# An antibody Fv against an IclR-type helix-turn-helix protein

The surface we are looking at has two neighbouring parts: a patch of loops and short strands, covered mainly by the antibody's heavy chain, and a helical face, covered mainly by its light chain. It belongs to an HTH iclR-type domain-containing protein from Campylobacterota.

Here is the target: MSKNNGKFDLVFTTIIHKSRISHGLSNNDYCIANAIYHLSNNPDSKFKGWYFGKTETLAKMFEFSRATAYNCVQTLIEKGLVEKDIESGFLRTSKLWWSDFVNNTIVNKSKN

And here is the starting Fv: VH: EVQLVQSGAEVKKPGESLKISCKGSGYDFAYFPVGWVRQMPGKGLEWMGDILPEFSEIYYSEKFKVQVTISADKSISTAYLQWSSLKASDTAMYYCARSVLAKQDALDYWGQGTLVTVSS VL: DIVMTQTPLSLSVTPGQPASISCRSSQSLLTKNGDNFLHWYLQKPGQSPQLLIYEASKRYEGVPDRFSGSGSGTDFTLKISRVEAEDVGVYYCMQTLQEPETFGQGTKVEIK

Co-folded model of the target and the binder:
């Protein structure tokens, strides 16, 4: 059997623990949100900005059960960090994710 | 309108190869998984695996992962199920079906089925 | 693997009478958000399966309201309030929470 997620293989996840803790996320929650963020940035996609893969794909990246990955996604939705399109079921990270986990971190790192 | 149209019935001998097809229309084919389901004569349904065509992301049931190859060509909205060497025990009806994330991976549209008969 | 067990395996019903089919999973299909990854299909004689109920209780578009689903966790029920001749066939429950996705063995419903 061949499982190939080859477009966006994540080698590592850099966890910004200050942001993670302030939003009450587990490490697993953070890994899932970060994966959704990176996998939704496919420039060749018809649905740019959206993750349309199965939850099981996210689970296998981190050797979680599918149920564990699904529960992480639900936690992220409850906390306003991931949004779900009701009709398609597609996921994306929210403006809050960008603000507190991407833009804030990038600005702090690029000062000098 | 969403449709899944499968290739026609096949009569084969053991050891021959076979590739059957499932063409989707009326939706954004590459963004919905296509599942394959086997039904042996007089038996129930068995999930074989699926493919998400945009990523070429394939999952197999362990029972089937060395017996078949699942693939897709998103440019022609077609998924495939393939055997390199058929056995008599591969005689069955094979369905393709569309999986929907919003319905928790329920299979909402099914192809008409492809009957594969393998006999010496 | 999650084992799906249906009872009864065969059911003979007088037209206009109710029918009830039970499906039991070897593991809970309920997630943190309250979703059940359990679906019901009907395969009429000589036809492909068709979706009846998804997420344990949600009727698929175009399915008559005499079909209803209930249950949660490990125990699920499909009910037909008044069986009609067109309802003859084999009914399957299916779980999609974990790979491999699995079906029950089927319940054959026929008219007396």

Numbering runs sequentially along each chain, with no antibody scheme applied. Nothing here is measured; every structure and outcome is a computed prediction. We compare each candidate with the working design, the best one so far.

## Heavy-chain Tyr31→Asp

We begin in CDR-H1, replacing a ring with a short acid. Heavy-chain Tyr31 lies against the target's Lys46, Phe47 and Phe52 and hydrogen-bonds to the Lys46 backbone.

In the prediction, Tyr31→Asp renders the binder far less sticky toward the target, so we keep the tyrosine. No reliable bound structure emerges, which leaves us no new contacts to inspect. Presumably a carboxylate is a poor substitute for a ring among phenylalanines.

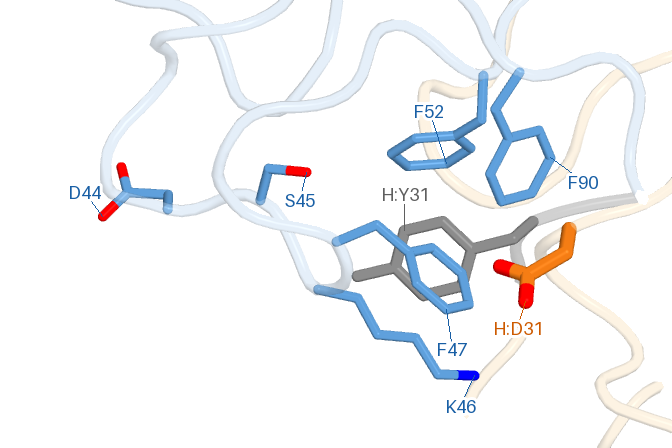
Heavy-chain Tyr31→Asp, with the old side chain in gray, the new one in orange, and target residues including Lys46, Phe47 and Phe52 in blue. In every panel, a dashed line is a polar contact in that particular model; some don't hold up in repeat predictions, and the text doesn't count them.

## Heavy-chain Tyr31→Thr and Glu54→Phe, light-chain Leu97→Val

This candidate changes the same tyrosine, along with heavy-chain Glu54, which touches target Phe52, and light-chain Leu97, which touches target Ala67.

Think of the trio as a large downgrade to predicted binding; we carry none of it forward. Again the binder cannot be placed with confidence. Losing the tyrosine is the common thread and a reasonable suspect, though these mutations cannot be separated.

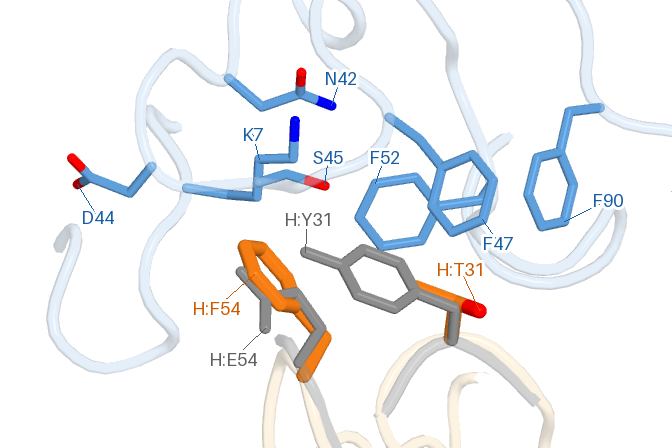
Heavy-chain Tyr31→Thr and Glu54→Phe, with target Asn42, Phe47 and Phe52.

## Heavy-chain Glu54→Phe, light-chain Asp35→Thr

Now the mutation beside target Phe52 has a different partner. Light-chain Asp35, in CDR-L1, hydrogen-bonds to target Tyr70.

If both mutations are made, the binder is predicted to bind far better, and this becomes the working design. Heavy-chain Phe54 reaches the target's Asn42, Asp44 and Ser45 as well as Phe52. Light-chain Thr35 keeps the hydrogen bond and also rests against the tyrosine. Both plausibly improve packing, and removing an acid near target Asp44 may help, but neither mutation gets sole credit.

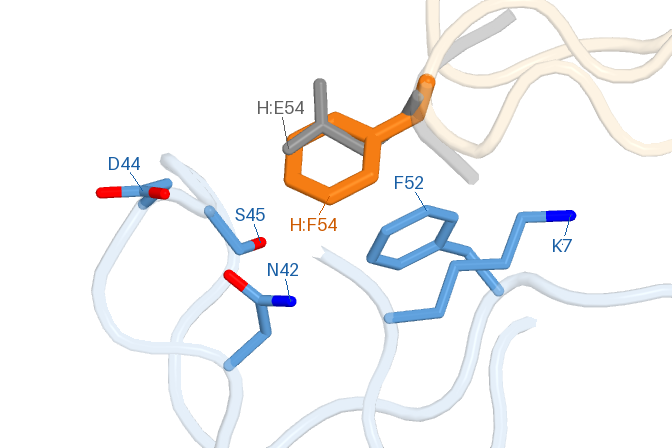
Heavy-chain Glu54→Phe, with target Asn42, Asp44, Ser45 and Phe52.

## Light-chain Asn33→His

Staying in CDR-L1, we come to light-chain Asn33, which touches and hydrogen-bonds to Gln74 on a target helix.

Relative to the working design, Asn33→His is predicted to bind better, so we adopt it. The histidine lies across target Asn71, Gln74 and Thr75, with hydrogen bonds to Asn71 and Thr75. A larger ring that is still polar seems well suited to spanning adjacent turns of this helix.

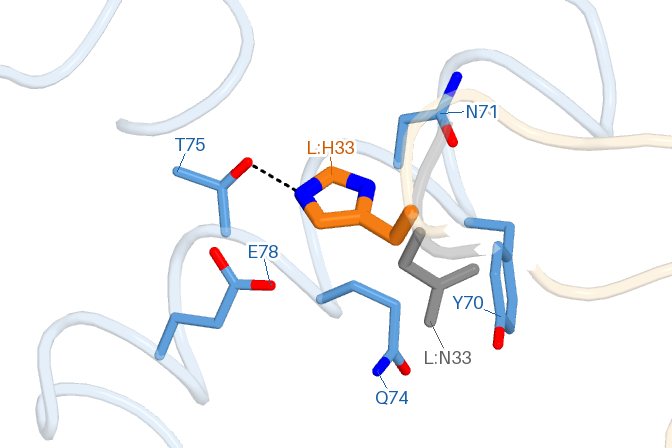
Light-chain Asn33→His, with target Asn71, Gln74 and Thr75.

## Heavy-chain Ser99→Ile and Gln104→Leu, light-chain Thr96→Val

In CDR-H3, heavy-chain Ser99 has no consistent target contact, while heavy-chain Gln104 leans on target Tyr70. In CDR-L3, light-chain Thr96 hydrogen-bonds through its backbone to target Arg66.

This variant probably binds more strongly, according to the prediction, and all three mutations join the working design. The leucine and valine preserve the old contacts, and the isoleucine only grazes target Lys54. Nearby, heavy-chain Leu101 picks up target Lys54 and Phe90. More hydrophobic side chains may settle the loops, but their direct contacts explain little.

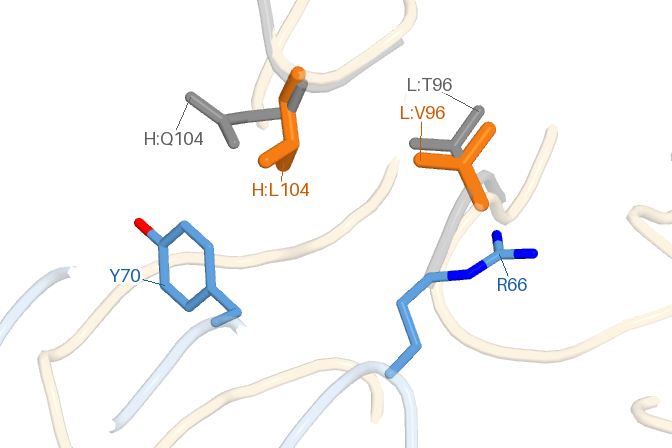
Light-chain Thr96→Val and heavy-chain Gln104→Leu, with target Arg66 and Tyr70.

## Heavy-chain Tyr59→Leu, light-chain Thr31→Trp

Heavy-chain Tyr59, in CDR-H2, covers target Glu56, Thr57 and Lys60 and hydrogen-bonds to Thr57. Light-chain Thr31 sits against target Tyr70.

Under this variant, the modelled interaction is strongly disfavoured, and the working design stands. The leucine touches target Lys54, Glu56 and Lys60, but target Thr57 loses its hydrogen bonds to heavy-chain positions 57 and 59. The tryptophan contacts target Ala67, Tyr70 and Asn71 and even adds hydrogen bonds. So new contacts guarantee nothing: the lost bonds or the added bulk may outweigh them.

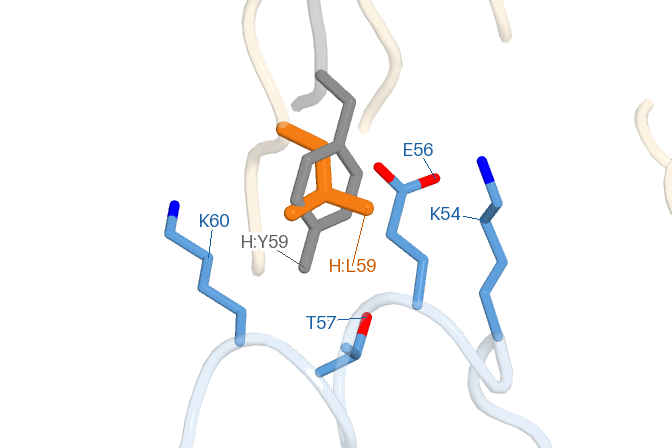
Heavy-chain Tyr59→Leu, with target Lys54, Glu56, Thr57 and Lys60.

## Heavy-chain Tyr59→Asn

What if we change that tyrosine alone, taking its ring away from target Glu56, Thr57 and Lys60?

As computed, Tyr59→Asn leaves the binder about as sticky as before, and we do not adopt it. The asparagine hydrogen-bonds to target Lys60, perhaps offsetting what is lost. The ring therefore looks dispensable, which points to the leucine or the tryptophan in the previous candidate.

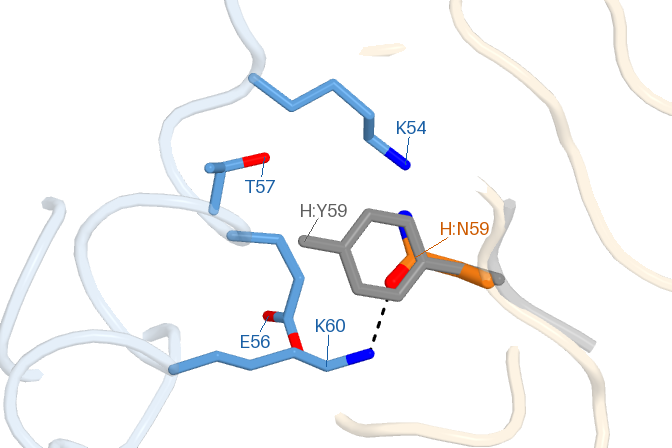
Heavy-chain Tyr59→Asn, with target Lys54, Glu56, Thr57 and Lys60.

## Heavy-chain Phe32→Thr, light-chain Glu99→Tyr

Heavy-chain Phe32 touches target Ser88 and Phe90. Light-chain Glu99 forms a salt bridge with target Lys60 but also sits against the like-charged target Glu56.

Think of this pair as roughly neutral for predicted binding; the working design is unchanged. The threonine has no lasting contact, while the tyrosine hydrogen-bonds to target Lys54 and meets target Glu56 and Arg66. Gains and losses may cancel, or neither position may matter much.

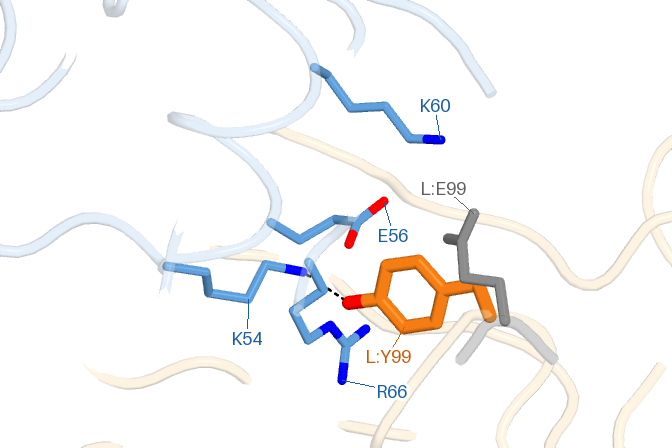
Light-chain Glu99→Tyr, with target Lys54, Glu56, Lys60 and Arg66.

## Heavy-chain Tyr59→Ser, light-chain Glu101→Asp

Here we shorten both the heavy-chain tyrosine over target Thr57 and the light-chain glutamate that pairs with target Arg66.

If these mutations are made, the binder is expected to bind about equally well, so we leave them aside. The aspartate retains the salt bridge, and the serine hydrogen-bonds to target Lys60, as asparagine does. A small polar residue apparently suffices there.

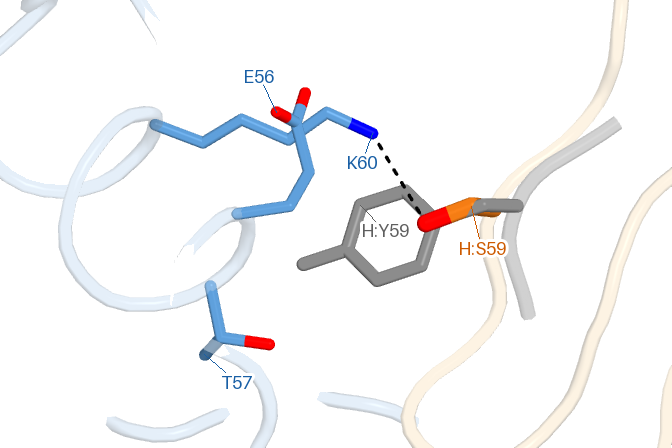
Heavy-chain Tyr59→Ser, with target Glu56, Thr57 and Lys60.

## Heavy-chain Ser56→Thr

This mutation adds a methyl group in CDR-H2, where heavy-chain Ser56 just brushes target Gly6.

Relative to the working design, Ser56→Thr is predicted to bind about the same, and the serine stays. The threonine makes no persistent contact, so this position probably contributes little.

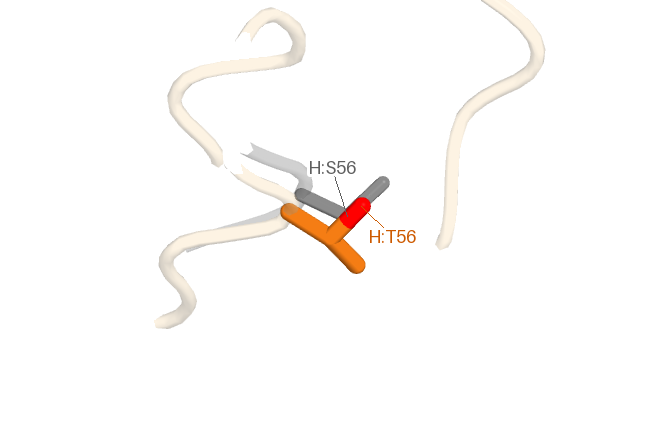
Heavy-chain Ser56→Thr, with no target residue near enough to draw.

## Heavy-chain Phe54→Ser and Phe55→Val, light-chain Thr31→Phe

Heavy-chain Phe54 covers target Asn42, Asp44, Ser45 and Phe52, and its neighbour Phe55 lies along target Gly6, Lys7 and Phe8. Light-chain Thr31 touches target Tyr70.

This variant is predicted to bind far less strongly, and we set it aside. The serine and valine reach only target Phe52. The new phenylalanine meets target Ala67 and Asn71 instead of Tyr70, while light-chain His33 loses its hydrogen bond to target Thr75. Lost aromatic packing and a crowded CDR-L1 are both plausible causes.

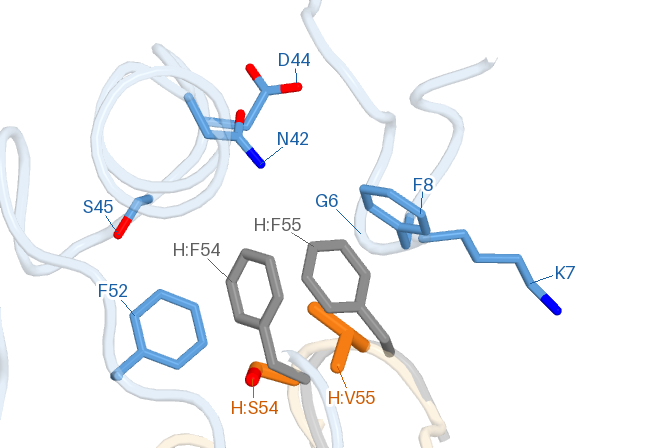
Heavy-chain Phe54→Ser and Phe55→Val, with target Lys7, Phe8, Asn42, Asp44 and Phe52.

## Light-chain Glu99→Met

We return to the light-chain glutamate between target Glu56 and Lys60, this time changing it alone.

Under Glu99→Met, the computed interaction is essentially unaffected, so the glutamate remains. Methionine only skims target Glu56, Lys60 and Arg66. Removing the charge takes away an attraction and a repulsion together, and they may roughly balance.

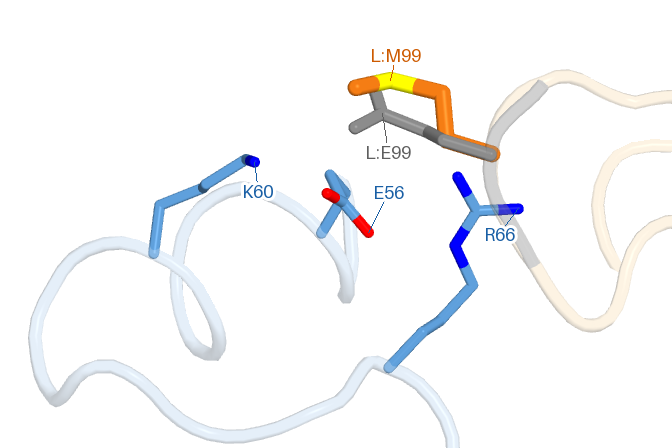
Light-chain Glu99→Met, with target Glu56, Lys60 and Arg66.

## Heavy-chain Tyr31→Val, light-chain His33→Asn and Phe37→Ile

Heavy-chain Tyr31 now touches target Ser45, Lys46, Phe47 and Phe52. Light-chain His33 spans target Asn71, Gln74 and Thr75, and light-chain Phe37 rests on target Tyr70.

Together these mutations render the modelled binder far less sticky, and none is kept. The valine contacts target Phe47, Phe52 and Phe90 but lacks the hydrogen bond to the Lys46 backbone. The asparagine retreats to target Gln74, while the isoleucine still meets target Tyr70. Undoing the histidine likely costs something, and losing the heavy-chain tyrosine may well add to it.

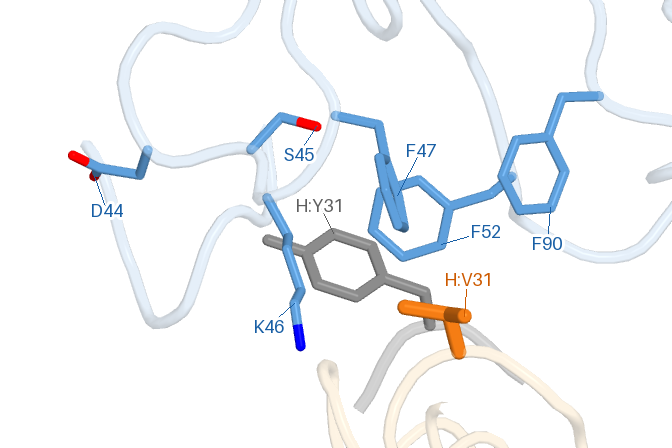
Heavy-chain Tyr31→Val, with target Lys46, Phe47, Phe52 and Phe90.

## Heavy-chain Phe32→Tyr and Ser56→Asp, light-chain Glu99→Met

Recall that heavy-chain Phe32 touches target Ser88 and Phe90, heavy-chain Ser56 grazes target Gly6, and light-chain Glu99 lies between target Glu56 and Lys60.

Think of this combination as about neutral for predicted binding; the working design holds. The tyrosine keeps target Phe90, the aspartate finds no regular partner, and the methionine makes only glancing contact. These positions appear tolerant.

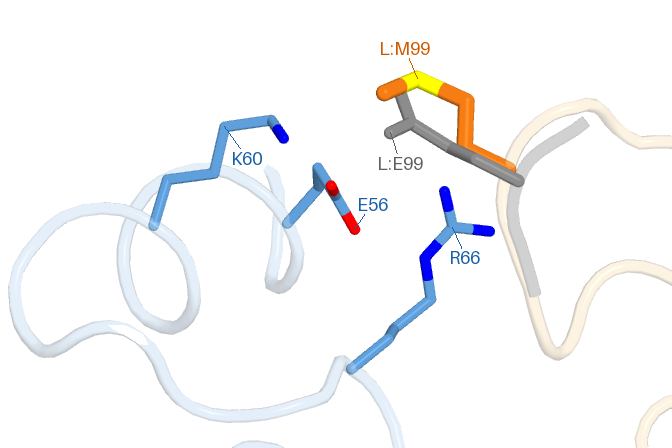
Light-chain Glu99→Met, shown beside target Glu56, Lys60 and Arg66.

## What this target wants from a binder

The best design overall carries heavy-chain Glu54→Phe, Ser99→Ile and Gln104→Leu with light-chain Asn33→His, Asp35→Thr and Thr96→Val. It is predicted to bind far better than the start, through a confidently modelled interface.

Here is its sequence: VH: EVQLVQSGAEVKKPGESLKISCKGSGYDFAYFPVGWVRQMPGKGLEWMGDILPFFSEIYYSEKFKVQVTISADKSISTAYLQWSSLKASDTAMYYCARIVLAKLDALDYWGQGTLVTVSS VL: DIVMTQTPLSLSVTPGQPASISCRSSQSLLTKHGTNFLHWYLQKPGQSPQLLIYEASKRYEGVPDRFSGSGSGTDFTLKISRVEAEDVGVYYCMQVLQEPETFGQGTKVEIK

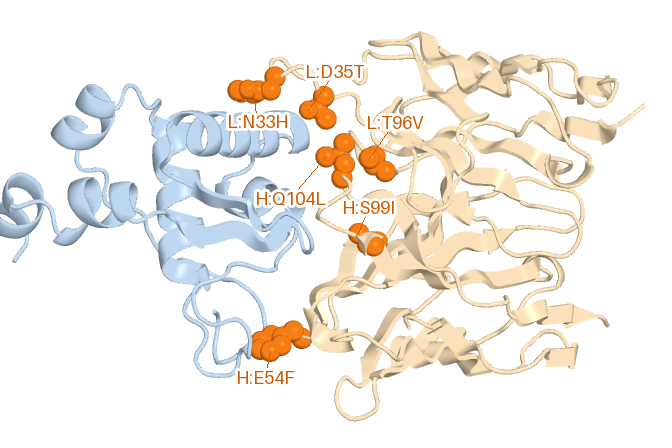
The whole final complex, with the target in pale blue, the binder in pale orange, and side chains that differ from the start as orange spheres.

Over the loops around target Phe52, the predictions favour aromatic rings: heavy-chain Tyr31, Phe54 and Phe55, though only the tyrosine is tested alone. Along the target helix from Tyr70 to Thr75, they favour the polar ring of light-chain His33, flanked by compact threonines at light-chain 31 and 35. They also favour hydrophobic residues, as a group, at heavy-chain 99 and 104 and light-chain 96.

Acids at heavy-chain 50 and light-chain 101 pair with target Lys54 and Arg66, although no candidate removes those charges. Heavy-chain 59 accepts tyrosine or a small hydrogen-bonding residue, and heavy-chain 32 and 56 and light-chain 99 leave room to vary.

Above all, the predictions argue against shrinking heavy-chain Tyr31. With less certainty, because the mutations come in combinations, they also argue against stripping the rings from heavy-chain 54 and 55 or placing a bulky aromatic at light-chain 31.